The target is a putative toxin component of a toxin-antitoxin system from an unclassified Alistipes.

Target sequence: MREDLSQVLDQVRKVANETVPQGGRVFLFGSRARGDFRADSDWDFLVILQKDRIEKSDYDSVIYPLTLLGWKLGLDFVPVIYTENDWNNRKGTLFYHNVQTDSIKII

Starting nanobody, numbered sequentially along the chain: EVQLVESGGGLVQAGESLRLSCAASGSEFNDYTWGWYRQPPGKQREGVAAIDYFPVTFYAESVKGRFAISKANAKNTVYLQMNSLRPEDTAVYYCKVSGIGPSYWGQGTQVTVSS

Backbone model:
Amino acid sequence: MREDLSQVLDQVRKVANETVPQGGRVFLFGSRARGDFRADSDWDFLVILQKDRIEKSDYDSVIYPLTLLGWKLGLDFVPVIYTENDWNNRKGTLFYHNVQTDSIKII
Amino acid sequence: EVQLVESGGGLVQAGESLRLSCAASGSEFNDYTWGWYRQPPGKQREGVAAIDYFPVTFYAESVKGRFAISKANAKNTVYLQMNSLRPEDTAVYYCKVSGIGPSYWGQGTQVTVSS
């Protein structure tokens, strides 16, 4: 399964490099990043963009390509998206802590 | 307790339409992505359509132009309008909500399209 993880992340990285604006970051988090997943577990991706607010066009240009890649691979991708400021405002939450502890950087 | 309940499945002939509904209870999912997935007989579950919070709709290539996803936030419900159905659309259809926190799945509704 480690080979499968690496192969999936290589494809995600290719899509992310094509679609995520400069300065943006993408992480895998959750059970797939920790290694304690079930076969049907989601692939949770965090996208952080360097802009003031998330816009509808960010879903079209970033979220949609990742979702389609997941469907093509027969996998359940769950990308979530924040601005850098919105992500920083989550400091102190359990969610933020878990991502900081467990995540794998994609780009 | 969160529950997703699909309805509207059935047996239809090729070329006909069906409308699926998925109602959520136990929480509101206005900020979540709602999705429809299907599992054809003997095959792996595959994504069909999704709708996010804006909303932006996404479709698998095999259903684009034939299926339309929509939602009614006031009813905590997502819909899948399935037009021009084909025998290869035969599957159990599942509703899913996903976002930050746990994802939730419905139990599925059968759609069978005869030739």

All structures and binding outcomes here are computed predictions, not measurements.

Candidate 1 is Ile100→Tyr. The binder's Ile100, in CDR3, packs against the target's Tyr82 and Phe95. How does the candidate stack up against the parent, the best design so far?

Result: Behind it in predicted binding. Tyrosine keeps those partners and adds target Val80, so its extra contact does not explain the loss. The site may suit a smaller aliphatic group.

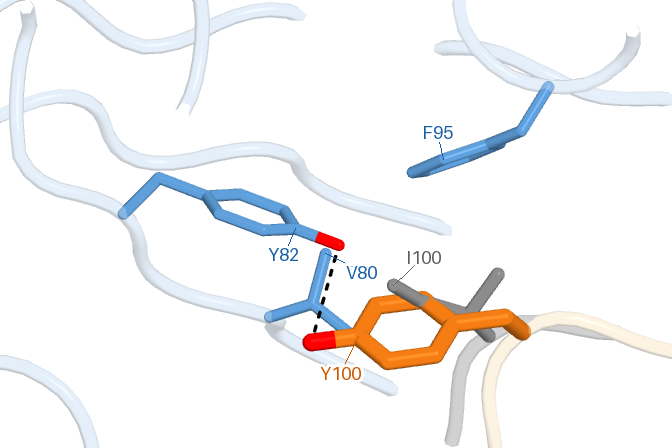
Ile100→Tyr with target Val80, Tyr82 and Phe95; the old side chain is gray, the new one orange and the target's residues blue. Each close-up shows one of several predicted models, with close polar atoms joined by dashes; some don't hold up in repeat predictions, and the text doesn't count them.

Candidate 2 is Tyr59→Thr + Ser98→Asp. The binder's Tyr59, in CDR2, grazes target Tyr64 and Trp71, while Ser98 in CDR3 rests on target Val78. Do these edits disrupt association?

Result: Yes, modelled association is disrupted. Thr59 makes a backbone hydrogen bond to target Tyr64. Asp98 keeps the Val78 contact but brings negative charge near target Asp42, so repulsion is a plausible cause.

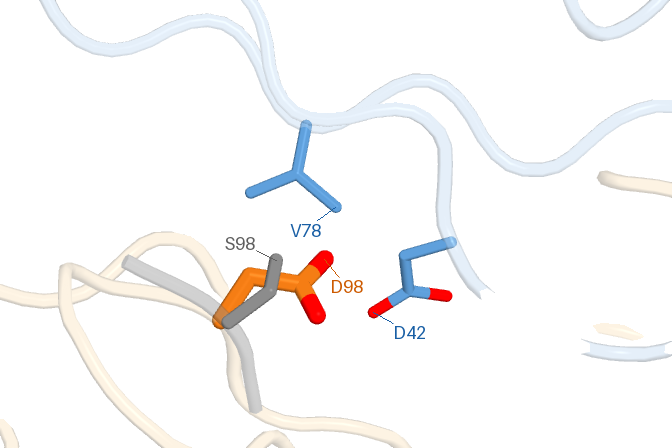
Ser98→Asp with target Asp42 and Val78.

Candidate 3 is Val56→Gly + Ser98→Asn. Val56 in CDR2 lies against the target's Lys56 and Tyr59, and Ser98 against its Val78. Is binding enhanced?

Result: No, predicted binding is diminished. Asn98 still meets Val78, but Gly56 only brushes target Lys56. Losing valine's packing may be the cost, though the edits are not separated.

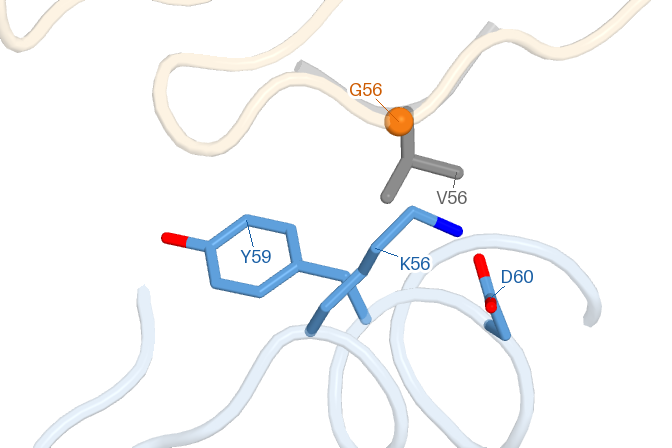
Val56→Gly with target Lys56, Tyr59 and Asp60.

Candidate 4 is Pro55→Ser + Ser103→Gly. Pro55 in CDR2 skims target Lys56, and Ser103 in CDR3 hydrogen-bonds to target Asp42. Does the candidate lose affinity?

Result: Yes, computed affinity is lost. Neither new residue holds a steady contact. The missing hydroxyl at 103 could matter, as could a looser loop without proline.

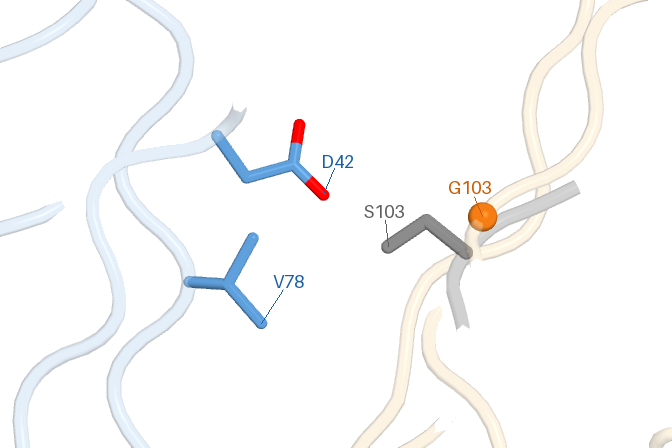
Ser103→Gly with target Asp42 and Val78.

Candidate 5 is Val56→Arg, replacing the side chain that meets target Lys56 and Tyr59. How does it compare with the parent?

Result: Far behind in the prediction, with no reliable binding arrangement found. A long, positive side chain probably fits poorly in a tight spot beside the target's lysine.

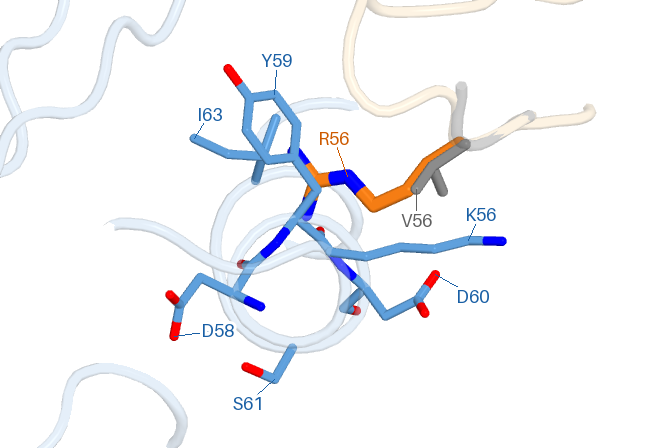
Val56→Arg laid onto the parent's pose, with nearby target residues including Lys56, Tyr59 and Asp60.

Candidate 6 is Phe58→Met + Lys96→Tyr. Phe58 in CDR2 covers the target's helical Ile63, Tyr64, Thr67 and Trp71. Lys96 in CDR3 forms a salt bridge with target Asp42. Is association disrupted?

Result: Yes, severely in the model, which cannot place the binder with confidence. Tyrosine lacks the charge for the salt bridge, a likely penalty, but methionine may contribute too.

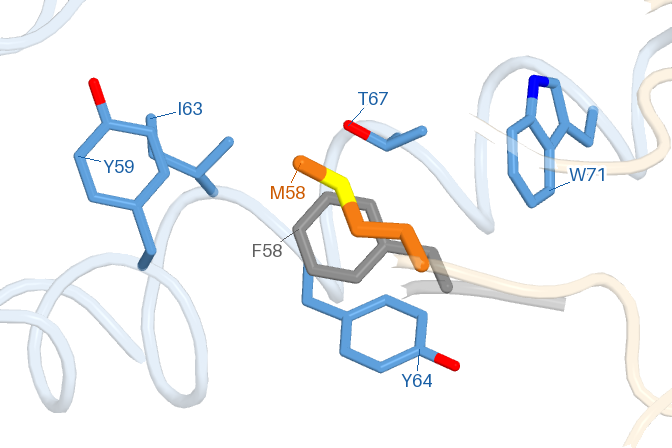
Phe58→Met with target Tyr59, Ile63, Tyr64, Thr67 and Trp71.

Candidate 7 is Pro55→Arg + Gly99→His. Pro55 lightly touches target Lys56, and Gly99 in CDR3 grazes the target's strand residues Val78 and Val80. Does binding improve?

Result: No, it is expected to weaken. Arg55 finds no steady partner and His99 only skims Val78, although binder Lys96 gains a salt bridge to target Asp76. The larger side chains may disturb their loops while adding no packing.

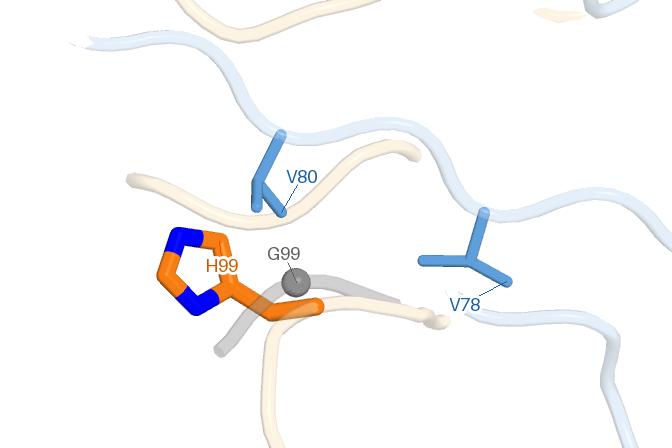
Gly99→His with target Val78 and Val80.

Candidate 8 is Tyr59→Phe + Ser103→Asn. Binder Tyr59 brushes target Tyr64 and Trp71, and Ser103 bonds to target Asp42. Is affinity lost?

Result: Yes, predicted affinity falls. Phe59 remains peripheral, now also grazing target Leu68, and Asn103 keeps the hydrogen bond. These contacts offer no clear explanation.

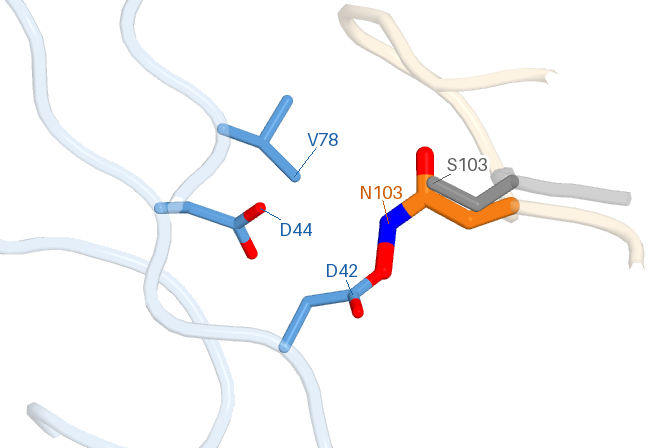
Ser103→Asn with target Asp42, Asp44 and Val78.

Candidate 9 is Val56→Ile, adding a carbon to the residue that packs on target Lys56 and Tyr59. Where does it stand against the parent?

Result: Behind it in modelled binding. Isoleucine touches the same residues, which suggests that valine already fills the available space.

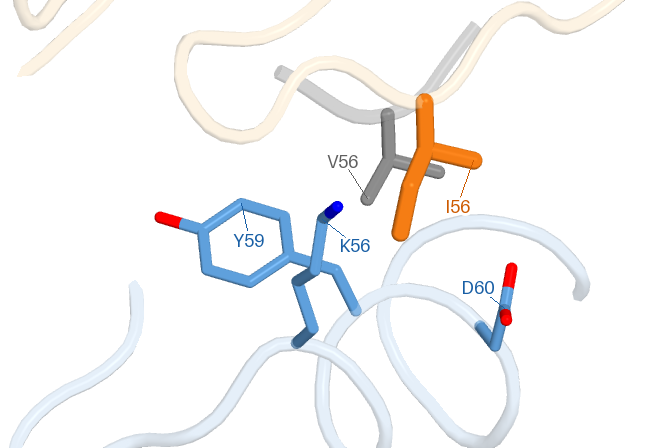
Val56→Ile with target Lys56, Tyr59 and Asp60.

Candidate 10 is Ala50→Leu + Gly99→Met. Ala50 in CDR2 sits against target Trp71, and Gly99 skims target Val78 and Val80. Do the edits disrupt association?

Result: Yes, predicted association suffers. Leu50 still meets Trp71, Met99 has no steady contact, and binder Phe54 loses target Glu55. Added bulk at either position may shift the binder.

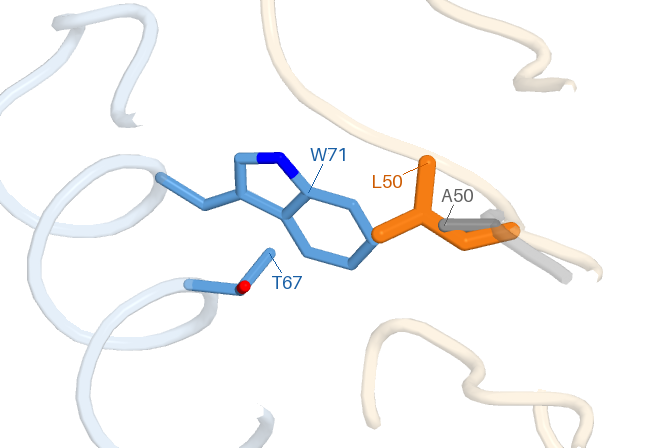
Ala50→Leu with target Thr67 and Trp71.

Candidate 11 is Asp52→Leu. Asp52 in CDR2 lies against the target's Tyr59. Is binding enhanced?

Result: Yes, predicted binding is enhanced, and this becomes the parent. Leucine packs on the same ring, probably suiting it better than a carboxylate that is costly to strip of water. Binder Lys96 also gains a salt bridge to target Asp76, while Phe54 loses target Ile54 and Ile100 loses target Tyr82.

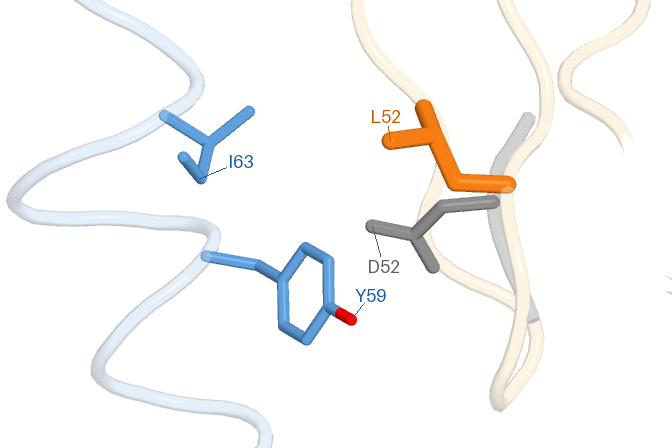
Asp52→Leu with target Tyr59 and Ile63.

Candidate 12 is Tyr32→Gln + Tyr53→Pro. Tyr32 in CDR1 has no steady target contact, and Tyr53 in CDR2 only grazes target Tyr59. Does the candidate lose affinity?

Result: No, it gains computed affinity, and both edits carry forward. Neither new residue touches the target steadily, so contacts do not explain the gain. Proline may help set the shape of CDR2.

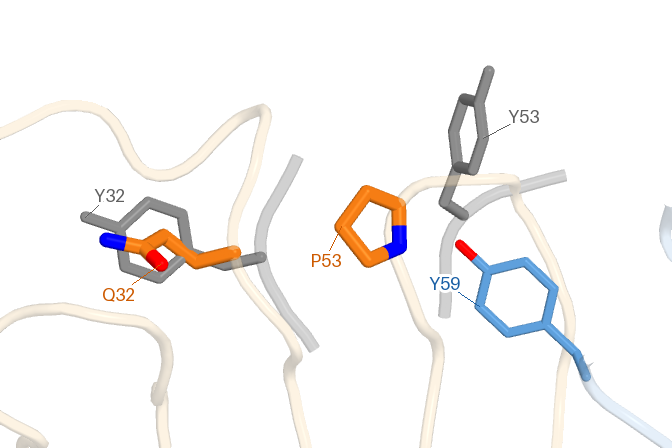
Tyr32→Gln + Tyr53→Pro with target Tyr59.

Candidate 13 is Pro55→Asp. In this parent, Pro55 makes no lasting contact with the target. How does the candidate stack up?

Result: Behind the parent in predicted binding. Asp55 has no partner either, but its neighbors shift. Binder Pro53 gains target Tyr59, Phe58 trades target Tyr59 and Ile63 for Trp71, and binder Tyr59 loses a backbone hydrogen bond to target Tyr64. Pro55 probably supports the loop's shape.

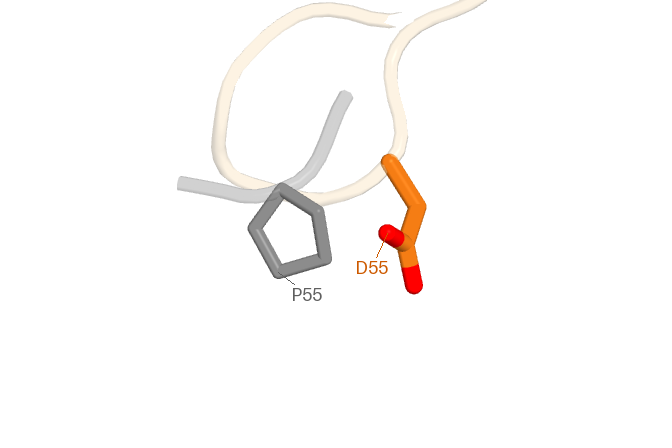
Pro55→Asp, with no target residue close enough to be drawn.

Candidate 14 is Val56→Phe + Gly99→Tyr. Val56 packs on target Lys56 and Tyr59, while Gly99 now brushes target Asp44 and Val78. Is association disrupted?

Result: Yes, modelled association is badly disrupted. Phe56 keeps valine's partners, Tyr99 has no steady contact, and binder Phe54 loses target Glu55. Crowding at 56 would agree with the isoleucine and arginine results, but Tyr99 may share the responsibility.

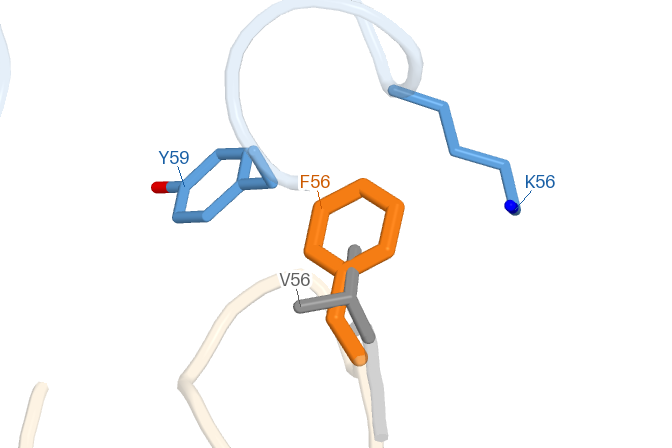
Val56→Phe with target Lys56 and Tyr59.

Candidate 15 is Phe58→Gln + Ser103→Thr. Phe58 now covers target Tyr59, Ile63, Tyr64 and Thr67, and Ser103 bonds to target Asp42. Is binding strengthened?

Result: No, it is predicted to diminish. Thr103 keeps the bond. Gln58 packs on Tyr64 and Thr67 and hydrogen-bonds to the latter, but gives up target Tyr59 and Ile63. A polar amide may suit this largely nonpolar surface poorly, though its effect is not isolated.

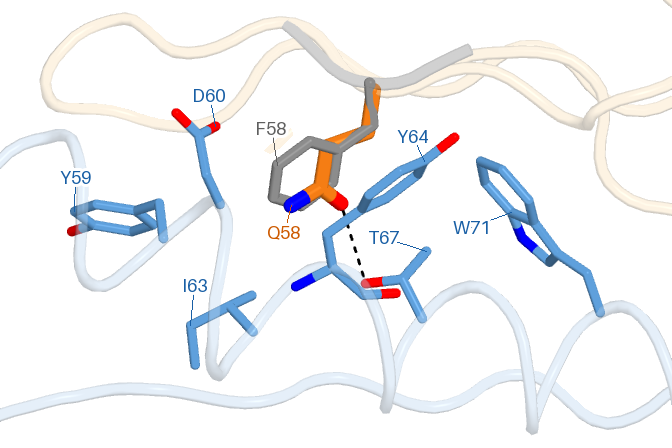
Phe58→Gln with nearby target residues including Tyr59, Ile63, Tyr64 and Thr67.

Candidate 16 is Glu28→Ile + Phe58→Val. Glu28 in CDR1 has no steady contact, while Phe58 lies on target Tyr59, Ile63, Tyr64 and Thr67. Is affinity lost?

Result: No, predicted affinity rises, and this is the new parent. Ile28 has no steady contact either, while Val58 packs on target Tyr64, Thr67, Leu68 and Trp71. Binder Leu52, Pro53 and Ile100 gain target Ile63, Tyr59 and Val80 respectively, though binder Tyr59 loses its backbone hydrogen bond. The smaller valine may let the surfaces settle together, but the edit at 28 could also contribute.

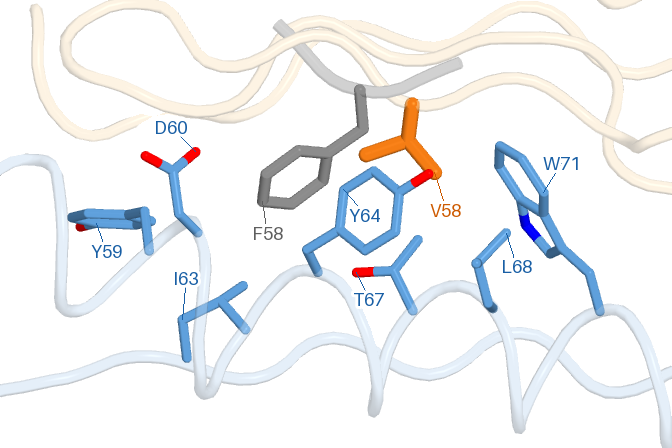
Phe58→Val with nearby target residues including Tyr64, Thr67, Leu68 and Trp71.

Candidate 17 is Tyr59→Phe. The binder's Tyr59 now skims target Leu68 and Trp71. How does the candidate compare with the parent?

Result: Roughly level in the prediction, so the parent stays. Phenylalanine makes the same light contacts, suggesting that the hydroxyl matters little here.

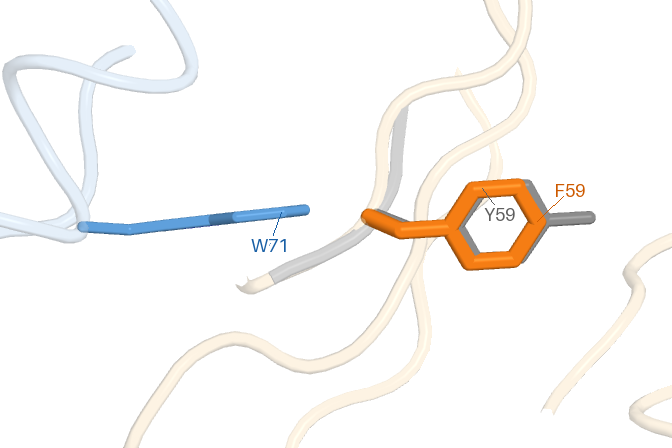
Binder Tyr59→Phe with target Trp71.

Candidate 18 is Thr33→Glu. Thr33 in CDR1 has no steady contact with the target. Does the edit disrupt association?

Result: No, computed association is essentially unaffected, and the edit is not kept. Glu33 grazes target Thr67, Phe77 and Pro79, and binder Gln32 gains a hydrogen bond to target Tyr59. These additions may only offset the cost of a charge near nonpolar residues.

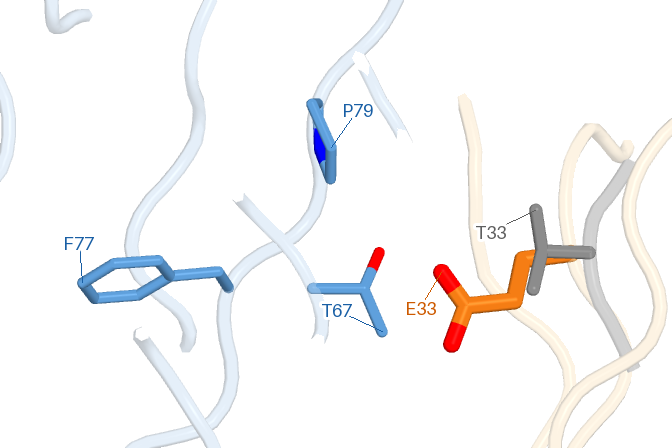
Thr33→Glu with target Thr67, Phe77 and Pro79.

Candidate 19 is Leu52→Lys. Leu52 packs against target Tyr59 and Ile63. Is binding enhanced?

Result: No, predicted binding is greatly diminished. Lysine keeps both partners and reaches target Thr67, while binder Tyr37 gains target Asp76 and Ile100 loses target Val80. Since leucine also outperforms aspartate here, this patch appears to disfavor either charge.

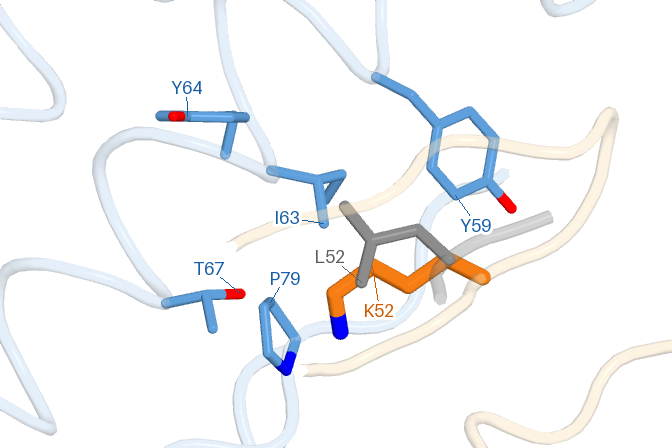
Leu52→Lys with nearby target residues including Tyr59, Ile63 and Thr67.

The best design is candidate 16, carrying Glu28→Ile + Tyr32→Gln + Asp52→Leu + Tyr53→Pro + Phe58→Val. It is predicted to bind far better than the start, with a confidently modelled interface.

Final sequence: EVQLVESGGGLVQAGESLRLSCAASGSIFNDQTWGWYRQPPGKQREGVAAILPFPVTVYAESVKGRFAISKANAKNTVYLQMNSLRPEDTAVYYCKVSGIGPSYWGQGTQVTVSS

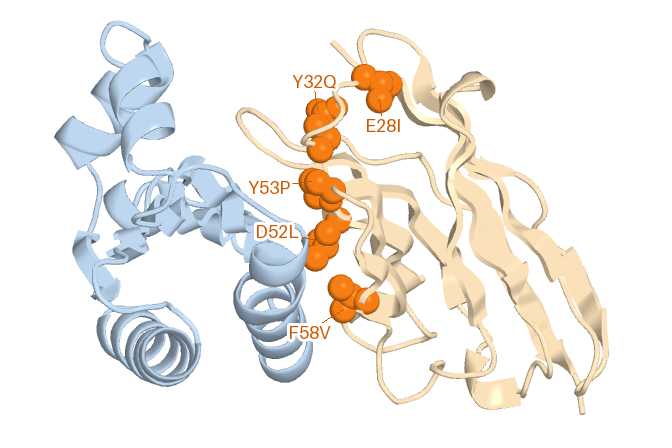
The final complex, with the target pale blue, the binder pale orange and side chains that differ from the start as orange spheres.

The predictions favor a compact, nonpolar CDR2 surface against the target's helical stretch from Lys56 to Trp71. The clearest preferences are leucine at binder position 52, on target Tyr59 and Ile63, and valine at 56, on target Lys56, Tyr59 and Asp60. Val58 covers target Tyr64, Thr67, Leu68 and Trp71, with Ala50 and framework Tyr37 also meeting that tryptophan. Phe54 lies on target Ile54, Glu55, Lys56 and Tyr59, flanked by prolines that may hold the loop in shape.

In CDR3, the favored design sets Ile100 against target Val80, Tyr82 and Phe95, and the small Ser98 against Val78. The target's loop aspartates take positive or hydrogen-bonding partners: Lys96 and Ser103 for Asp42, and framework Arg45 for Asp76.

The predictions argue against charge at binder position 52, anything larger than valine at 56, tyrosine at 100 and aspartate in place of Pro55. Less certainly, because the edits come in pairs, they discourage an acid at 98, bulk at 50 or 99, a polar residue at 58 and replacing Lys96 or Ser103.